A nanobody against a Kribbella hemerythrin domain protein

The target is a hemerythrin domain-containing protein from Kribbella, possibly a single domain of it. The modelled site is mostly helical, formed by a stretch near the N-terminus and a short segment much later in the chain.

Target sequence: MIKDLIDLVKQDHREVARLFDQLDRYRHRRPMLRPVLSTLLVAHDRAEEDVVYPRARDAGGAAGVGCRQREHLRTEDLLVRLGRADPDDAVFDSILTDLADRADHHFRREETEVLPALRDRLAEDQLVELAEPFIRSREHHFGERPGERRPTDLRRQAANIGLADVADLADNDLADLLRKLADE

Starting nanobody (VHH): EVQLVESGGGVVQPGGSLRLSCAASGFTSDNDLMYWYRQAAGIERELIASIFGTKITNYVDSVKGRFTISRDNSENTMYLQMNSLRAEDTGLYYCARMLLLLDDDDDLDDDDVDYWGQGTLVTVSS

Folding the sequences together gives this model.
């Protein structure tokens, strides 16, 4: 079976949703599954930012992609906070619920708006060709911790949001700007 | 048909070391989680260590610093290096595997998420 880019993105969404369900249902699995969730979600989000969002912007979805990119910034902030919380504490429950709700909303918007727009604008063989770059990007980012962004990641995120005139900002100033946008 | 076979258990004195192995067969996947439980007589199984891929590890406090989980994907084998063993480490050690990949027809209640081996006995006795 040949999987295209859209197939891979949807499969990742289902795997992450399963992790959220396990973390919710089985408190004793939280220490084991929290780092798995963080690893998968960070790598997935970076691969979307690298491969999916630029093409979706080019296909006419710039405003929607900007919203989806901001959602990535917010979910990554929640992953940082989840990593610091005690799995037995009510704070962990609160963060996990918020993160799971936001991820569900985000996945639904991607699958109903971003991905169909790509399918309408790209031929099937183009979508198949994008699978390899998506897989390579996930592999490149596998094991990166939430909140740890390289300068190239910061610049990609800014471009996906559509921020103008950030080329002159130092990396720390850009990271601060992106962090403020995540709070909105 | 997933099969997990543990080995390496035995009798050791306090302060000694053992290395457990878990051989997995039946499929290969990068999106799986492998872990070790242990069970003392009359007590529920206790999760002690987990590994995702080859680098993402977690340990319970009672074994942290003494036990090391590792994985060799080329041999489909997981290991547990147990150092500074104590009498309280005595028990039956199980490896387990949770497959995160979903078939097209999977739902969240599917029992194929967890797979278990038969266990290997570790006895720490003076």
């Amino acid at each position: 079976m040949i999987k295209d880019l859209i197939d891979l993105v949807k499969q990742d969404h289902r795997e992450v949703a399963r992790l959220f369900d396990q973390l919710d249902r089985y408190r004793h699995r939280r220490p084991m599954l929290r780092p798995v969730l963080s690893t998968l979600l960070v790598a997935h989000d970076r691969a979307e930012e690298d491969v999916v969002y630029p093409r979706a912007r080019d296909a006419g979805g710039a405003a929607g992609v900007g919203c989806r990119q901001r959602e990535h910034l917010r979910t990554e902030d929640l992953l940082v906070r989840l990593g610091r919380a005690d799995p037995d504490d009510a704070v962990f429950d609160s963060i996990l619920t918020d993160l799971a709700d936001r991820a569900d909303h985000h996945f639904r918007r991607e699958e109903t708006e971003v991905l169909p727009a790509l399918r309408d604008r790209l031929a099937e063989d183009q979508l198949v060709e994008l699978a390899e770059p998506f897989i390579r990007s996930r592999e490149h980012h596998f094991g990166e911790r939430p909140g740890e962004r390289r300068p190239t990641d910061l610049r990609r995120q800014a471009a996906n949001i559509g921020l103008a005139d950030v080329a002159d900002l130092a990396d720390n100033d850009l990271a601060d700007l992106l962090r403020k946008l995540a709070d909105e | 048909e997933v099969q997990l076979v543990e080995s390496g258990g035995g009798v050791v004195q306090p302060g000694g070391s053992l290395r457990l192995s878990c051989a997995a067969s039946g499929f290969t996947s990068d999106n799986d989680l492998m872990y070790w439980y242990r069970q003392a007589a009359g007590i529920e199984r206790e999760l002690i260590a987990s590994i995702f891929g080859t680098k993402i590890t977690n340990y319970v406090d009672s074994v942290k610093g003494r036990f090391t989980i590792s994985r060799d994907n080329s041999e489909n084998t997981m290991y547990l290096q147990m150092n500074s063993l104590r009498a309280e480490d005595t028990g039956l050690y199980y490896c387990a595997r949770m497959l995160l990949l979903l078939d097209d027809d999977d739902d969240l209640d599917d029992d194929d998420v967890d797979y278990w081996g038969q266990g290997t006995l570790v006895t720490v006795s003076s």

Every structure here, like every gain, loss or lack of change in binding, is estimated by computation and has not been measured. Numbering runs sequentially along each chain and follows no antibody scheme. Each variant is made from and compared with the parent, the best design so far, and its swaps carry forward only where stated.

1. What happens when the binder's CDR1 takes the swap Leu33 to His? Result: The swap is predicted to diminish binding. Histidine is more polar than leucine, but neither design docks reliably, so no contact explains the loss.

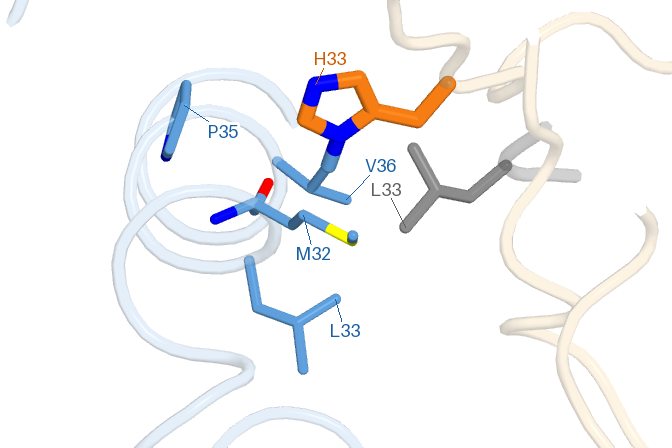
Leu33 to His, with the old side chain gray, the new one orange, and target Met32, Leu33, Pro35 and Val36 blue. Each close-up shows one of several predicted models, with close polar atoms joined by dashes; the text follows the consensus of the predictions, so the two can differ.

2. How does Leu100 to Arg fare in CDR3? Result: This variant is a poorer predicted binder. A hydrophobic side chain becomes long and positively charged, though its partners are unknown without a dependable pose.

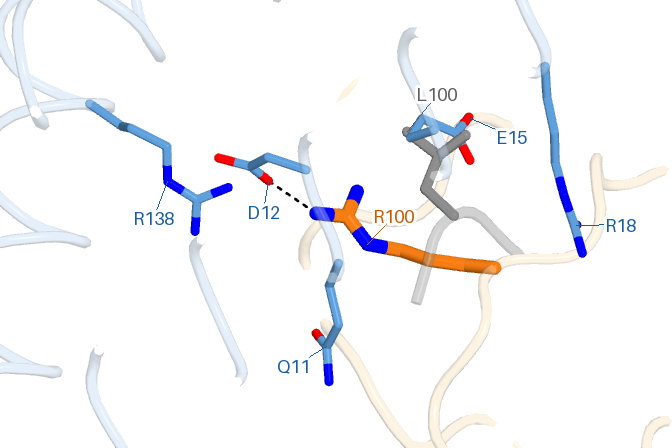
Leu100 to Arg near target Asp12, Glu15 and Arg138, with the parent laid onto the variant's pose.

3. What do Leu102 to Tyr, Asp104 to Phe and Leu108 to Arg do together? Result: Predicted binding is about the same. CDR3 gains two aromatic rings and becomes less acidic, yet the nanobody's placement stays uncertain.

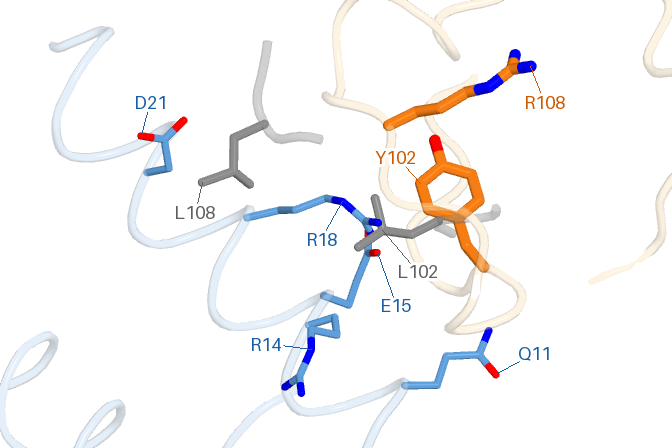
Leu102 to Tyr and Leu108 to Arg, with target Arg14, Glu15, Arg18 and Asp21.

4. What about Asn58 to Thr in CDR2, with Leu100 to Met and Asp114 to Asn in CDR3? Result: The combination is computed to be roughly neutral. Methionine keeps position 100 hydrophobic and may be tolerated for that reason, but there is no reliable pose to check.

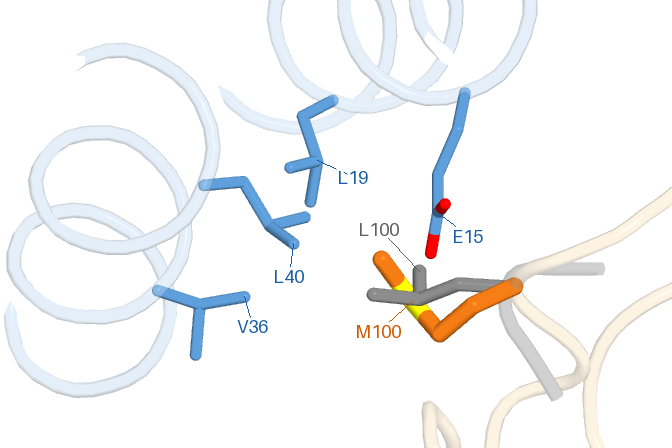
Leu100 to Met, with target Glu15, Leu19, Val36 and Leu40.

5. What does Leu100 to Lys do? Result: It is computed to be unfavorable. The pose is again unsettled, but the losses with both lysine and arginine suggest that positive charge suits this position poorly.

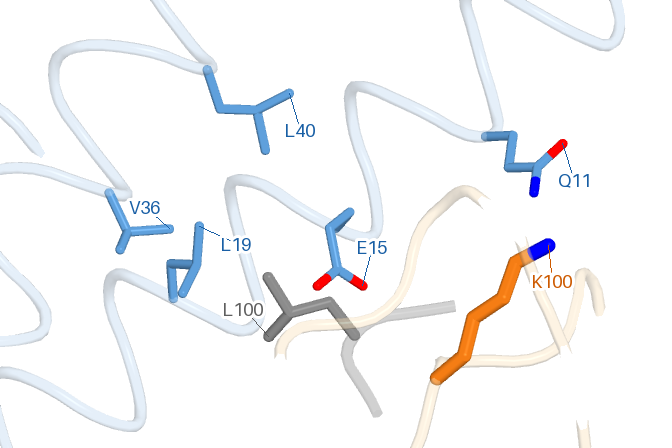
Leu100 to Lys, with target Gln11, Glu15, Leu19, Val36 and Leu40.

6. How does Asn58 to Tyr fare in CDR2? Result: It is predicted to boost binding greatly. The nanobody now takes a defined pose, with Tyr58 resting against target Pro31 and Met32. A broad aromatic ring probably covers these nonpolar side chains as a small, polar asparagine cannot. This variant becomes the parent.

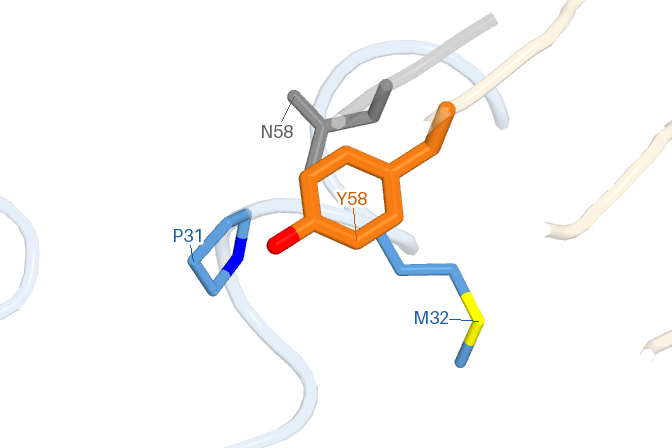
Asn58 to Tyr, with target Pro31 and Met32.

7. What follows from Phe52 to Tyr in CDR2, with Met98 to Trp and Leu100 to Arg in CDR3? Result: The variant is a far poorer predicted binder. Tyr52 keeps phenylalanine's contacts with target Val36, Leu40 and Phe142, and Trp98 adds target Leu19 to an existing contact with Gln22. Arg100 still touches target Glu15 and gains a salt bridge to Asp12, but leaves Leu19 and sits near the like charge of Arg138. Binder Asn31 and Leu101 also lose hold of target Glu15. Arginine is a plausible cause, given variant 2, though the other swaps may contribute.

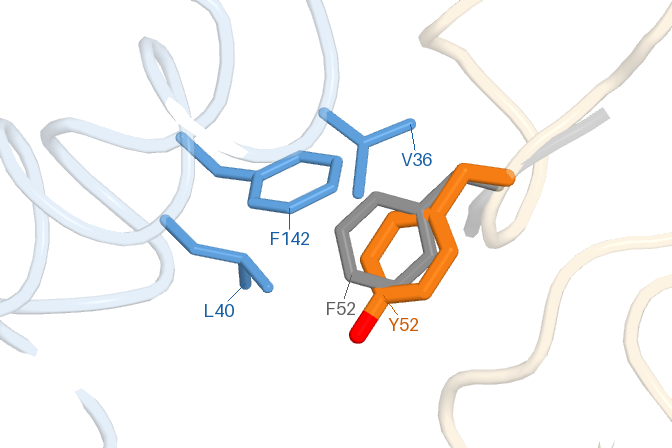
Phe52 to Tyr, with target Val36, Leu40 and Phe142.

8. What comes of Asn31 to Arg, Ile56 to Val and Asp109 to Ser, one in each CDR? Result: This is a better predicted binder. Where Asn31 hydrogen-bonds to target Glu15, Arg31 forms salt bridges with both Asp12 and Glu15, although target Arg138 is close. The smaller Val56 keeps target Pro35 and Thr39 but loses Phe142, and position 109 has no steady contact either way. Binder Met98 also gains contact with target Arg29. The paired salt bridges may explain the gain, but no swap is tested alone. All three pass into the new parent.

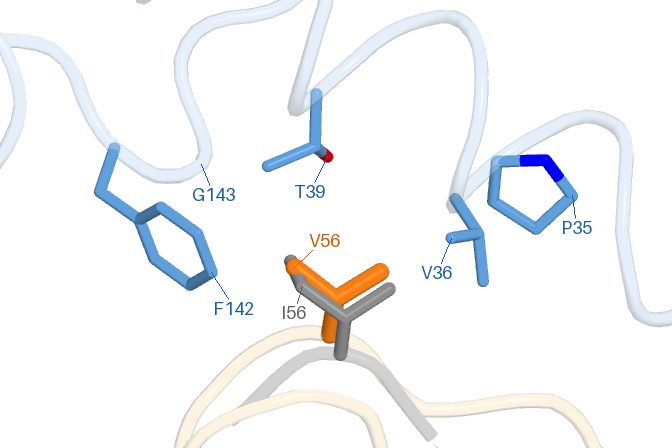
Ile56 to Val, with target Pro35, Thr39 and Phe142.

9. What is the effect of Ser29 to Phe in CDR1, with Leu101 to Phe and Val113 to Phe in CDR3? Result: Predicted binding hardly moves. Positions 29 and 113 make no lasting target contact before or after. Phe101 keeps target Glu15 and trades Gln11 for Leu19 and Leu40, while the salt bridges from binder Arg31 to target Asp12 and binder Asp110 to target Arg25 disappear. The new packing may offset those losses.

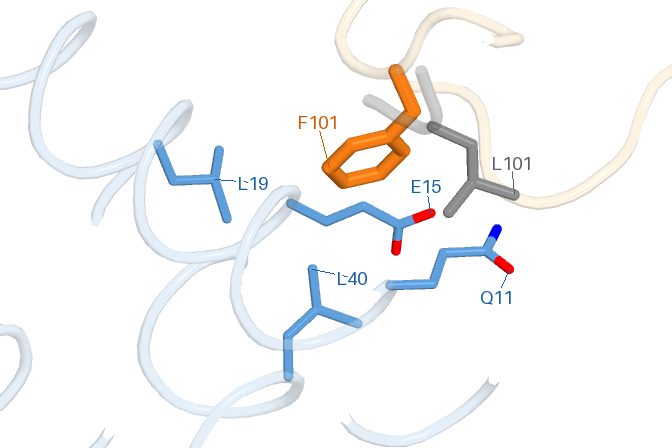
Leu101 to Phe, with target Gln11, Glu15, Leu19 and Leu40.

10. What does Asp110 to Leu do in CDR3? Result: It is predicted to diminish binding. Aspartate pairs with target Arg25 while lying near the acidic Asp21, whereas leucine leans on target Arg18 and Gln22. The salt bridge appears to be worth more than the new packing and the relief from repulsion.

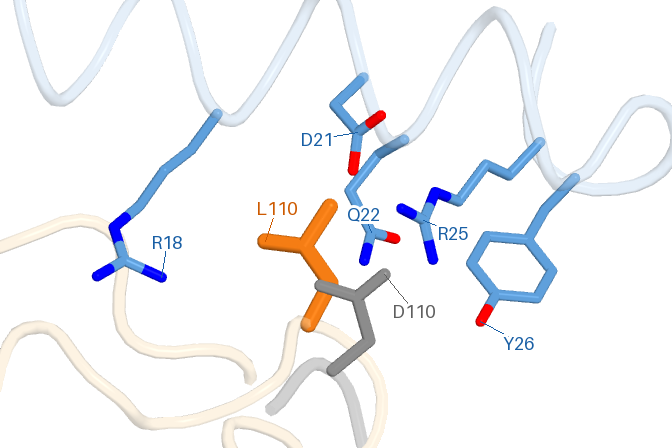
Asp110 to Leu, with target Arg18, Asp21, Gln22 and Arg25.

11. How do Arg31 to Tyr, Tyr58 to Thr and Val113 to Phe fare? Result: Together they are computed to be strongly unfavorable. Tyr31 lies against target Phe142 in place of arginine's bridges to Asp12 and Glu15. Thr58 only grazes target Pro31, Met32 and Pro35, and position 113 stays unengaged. Binder Met98 and Leu100 lose packing too, although Leu101 gains a backbone hydrogen bond to target Glu15. Given variant 6, losing the ring at 58 probably accounts for part of the drop.

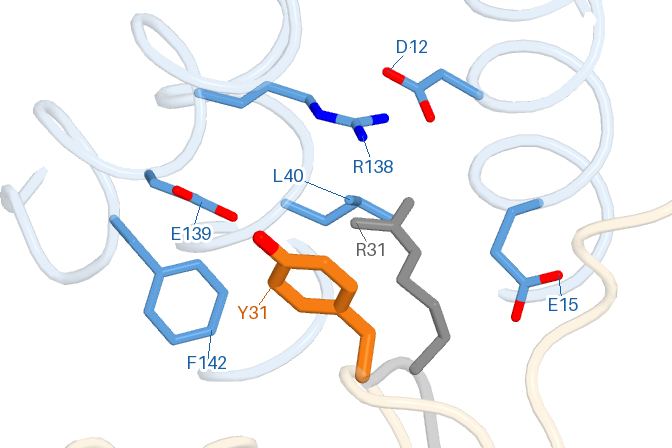
Arg31 to Tyr, with target Asp12, Glu15, Arg138 and Phe142.

12. What happens with Asp104 to Asn in CDR3? Result: The swap is computed to be about neutral. A salt bridge to target Arg14 goes, while binder Leu108 meets target Arg18 and binder Asp110 no longer lies close to target Asp21. Either this bridge adds little or the other shifts make up for it.

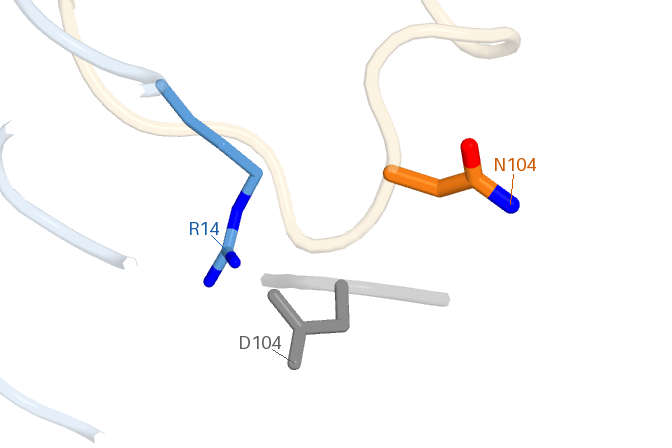
Asp104 to Asn, with target Arg14.

13. What about Arg31 to Asn, Tyr58 to Thr and Leu100 to Phe? Result: The set is predicted to diminish binding sharply. In the parent these positions hold target Asp12 and Glu15, Pro31 and Met32, and Leu19, respectively. The variant has no trustworthy pose, perhaps because all three CDRs are disturbed at once.

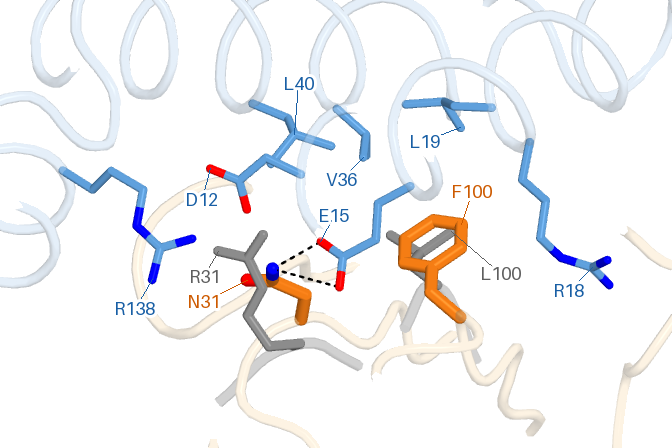
Leu100 to Phe and Arg31 to Asn, with target Asp12, Glu15, Leu19 and Arg138.

14. What follows from Leu33 to Phe in CDR1, with Leu101 to Ile and Asp114 to Asn in CDR3? Result: A much poorer predicted binder emerges. Phe33 keeps target Val36 but shifts from Met32 to the target's own Leu33. Ile101 loses target Gln11 and Glu15, and Asn114 loses the salt bridge to target Arg29. Despite a few new contacts elsewhere, binder Leu47 and Met98 shed packing, and binder Asp30 nears the like charge of target Glu139. Both shape and charge may be involved.

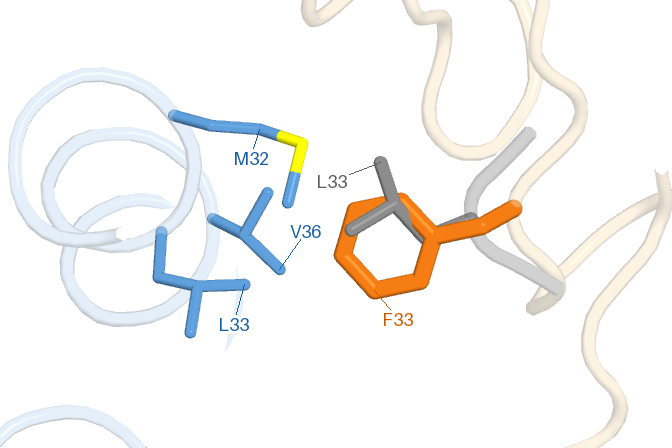
Binder Leu33 to Phe, with target Met32, Leu33 and Val36.

15. What comes of Ser50 to Lys in CDR2, with Leu100 to Phe and Leu101 to Pro? Result: These swaps are computed to be highly unfavorable. In the parent, Ser50 touches target Met32 and the leucines cover target Leu19, Gln11 and Glu15. The variant cannot be placed reliably, so crowding by the larger residues or a proline kink in CDR3 is only a guess.

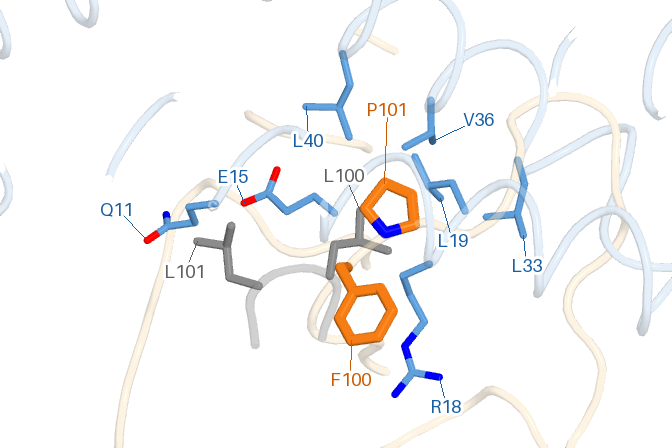
Leu100 to Phe and Leu101 to Pro near target Gln11, Glu15 and Leu19, with the variant laid onto the parent's pose.

16. How does Gly53 to Asn in CDR2 fare alongside Leu100 to His and Leu101 to Val? Result: The variant is a poorer predicted binder. Asn53 meets target Phe142, which glycine only brushes. His100 and Val101 exchange the leucines' packing for backbone hydrogen bonds to target Arg18, and binder Asp112 gains a salt bridge to that arginine and a hydrogen bond to target Gln22. The added polar contacts seem not to repay the lost packing.

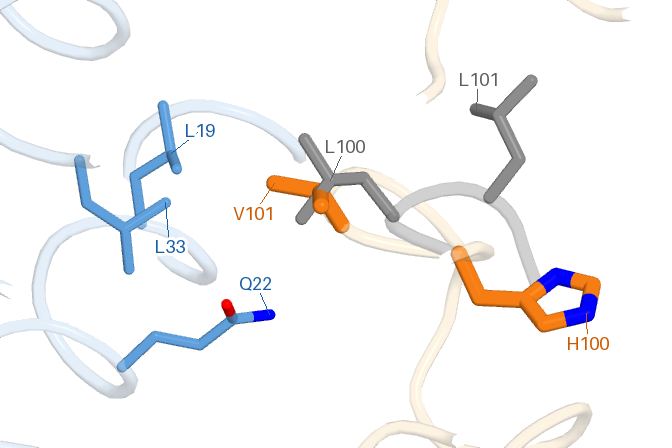
Leu100 to His and Leu101 to Val near target Leu19, Gln22 and Leu33, with the parent laid onto the variant's pose.

17. What is the effect of Lys55 to Ala in CDR2, with Met98 to Val and Asp110 to Glu in CDR3? Result: They are predicted to diminish binding greatly. Ala55 gives up only a glancing contact with target Phe142, but the shorter Val98 loses target Arg29 and Leu33. Glu110 keeps its charge yet lies against target Tyr26 without bridging to Arg25. Side-chain length may matter at both CDR3 positions, though their effects cannot be separated.

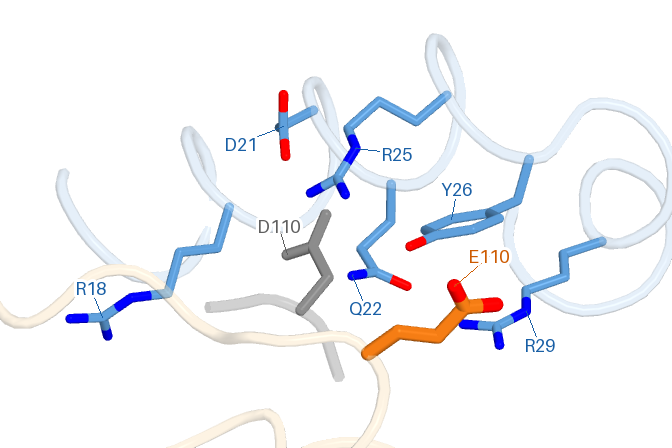
Asp110 to Glu, with target Asp21, Arg25, Tyr26 and Arg29.

The best design overall is variant 8, which carries Asn31 to Arg, Ile56 to Val, Asn58 to Tyr and Asp109 to Ser. It is a far better predicted binder than the start, and its interface is modelled with moderate confidence.

Final sequence: EVQLVESGGGVVQPGGSLRLSCAASGFTSDRDLMYWYRQAAGIERELIASIFGTKVTYYVDSVKGRFTISRDNSENTMYLQMNSLRAEDTGLYYCARMLLLLDDDDDLSDDDVDYWGQGTLVTVSS

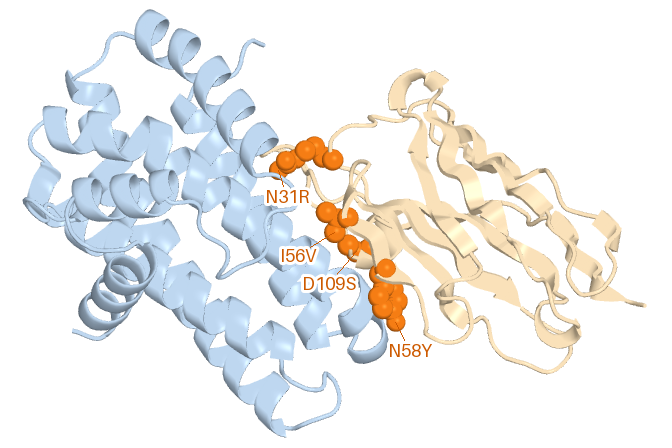
The final complex, with the target pale blue, the binder pale orange and the side chains that differ from the start as orange spheres.

What does this target want from a binder? The predictions favor a hydrophobic center with matched charges around it. The clearest preference is tyrosine at binder position 58, over target Pro31 and Met32. Binder Leu33, Tyr35, Ser50 and framework Leu47 also surround that methionine, while Phe52 and Val56 together cover target Pro35, Val36, Thr39, Leu40 and Phe142. In CDR3, the favored design uses aliphatic side chains with enough reach: Met98, Leu100 and Leu101.

Among the charges, the predictions favor binder Asp110 opposite target Arg25. Binder Arg31 at target Asp12 and Glu15, and binder Asp114 at target Arg29, have support only from combined swaps, and the charge on binder Asp104 appears dispensable. Single swaps argue against arginine or lysine at 100, histidine at 33 and leucine at 110. Combined swaps add, less certainly, that a design should avoid shortening Met98 or giving up the packing of both Leu100 and Leu101.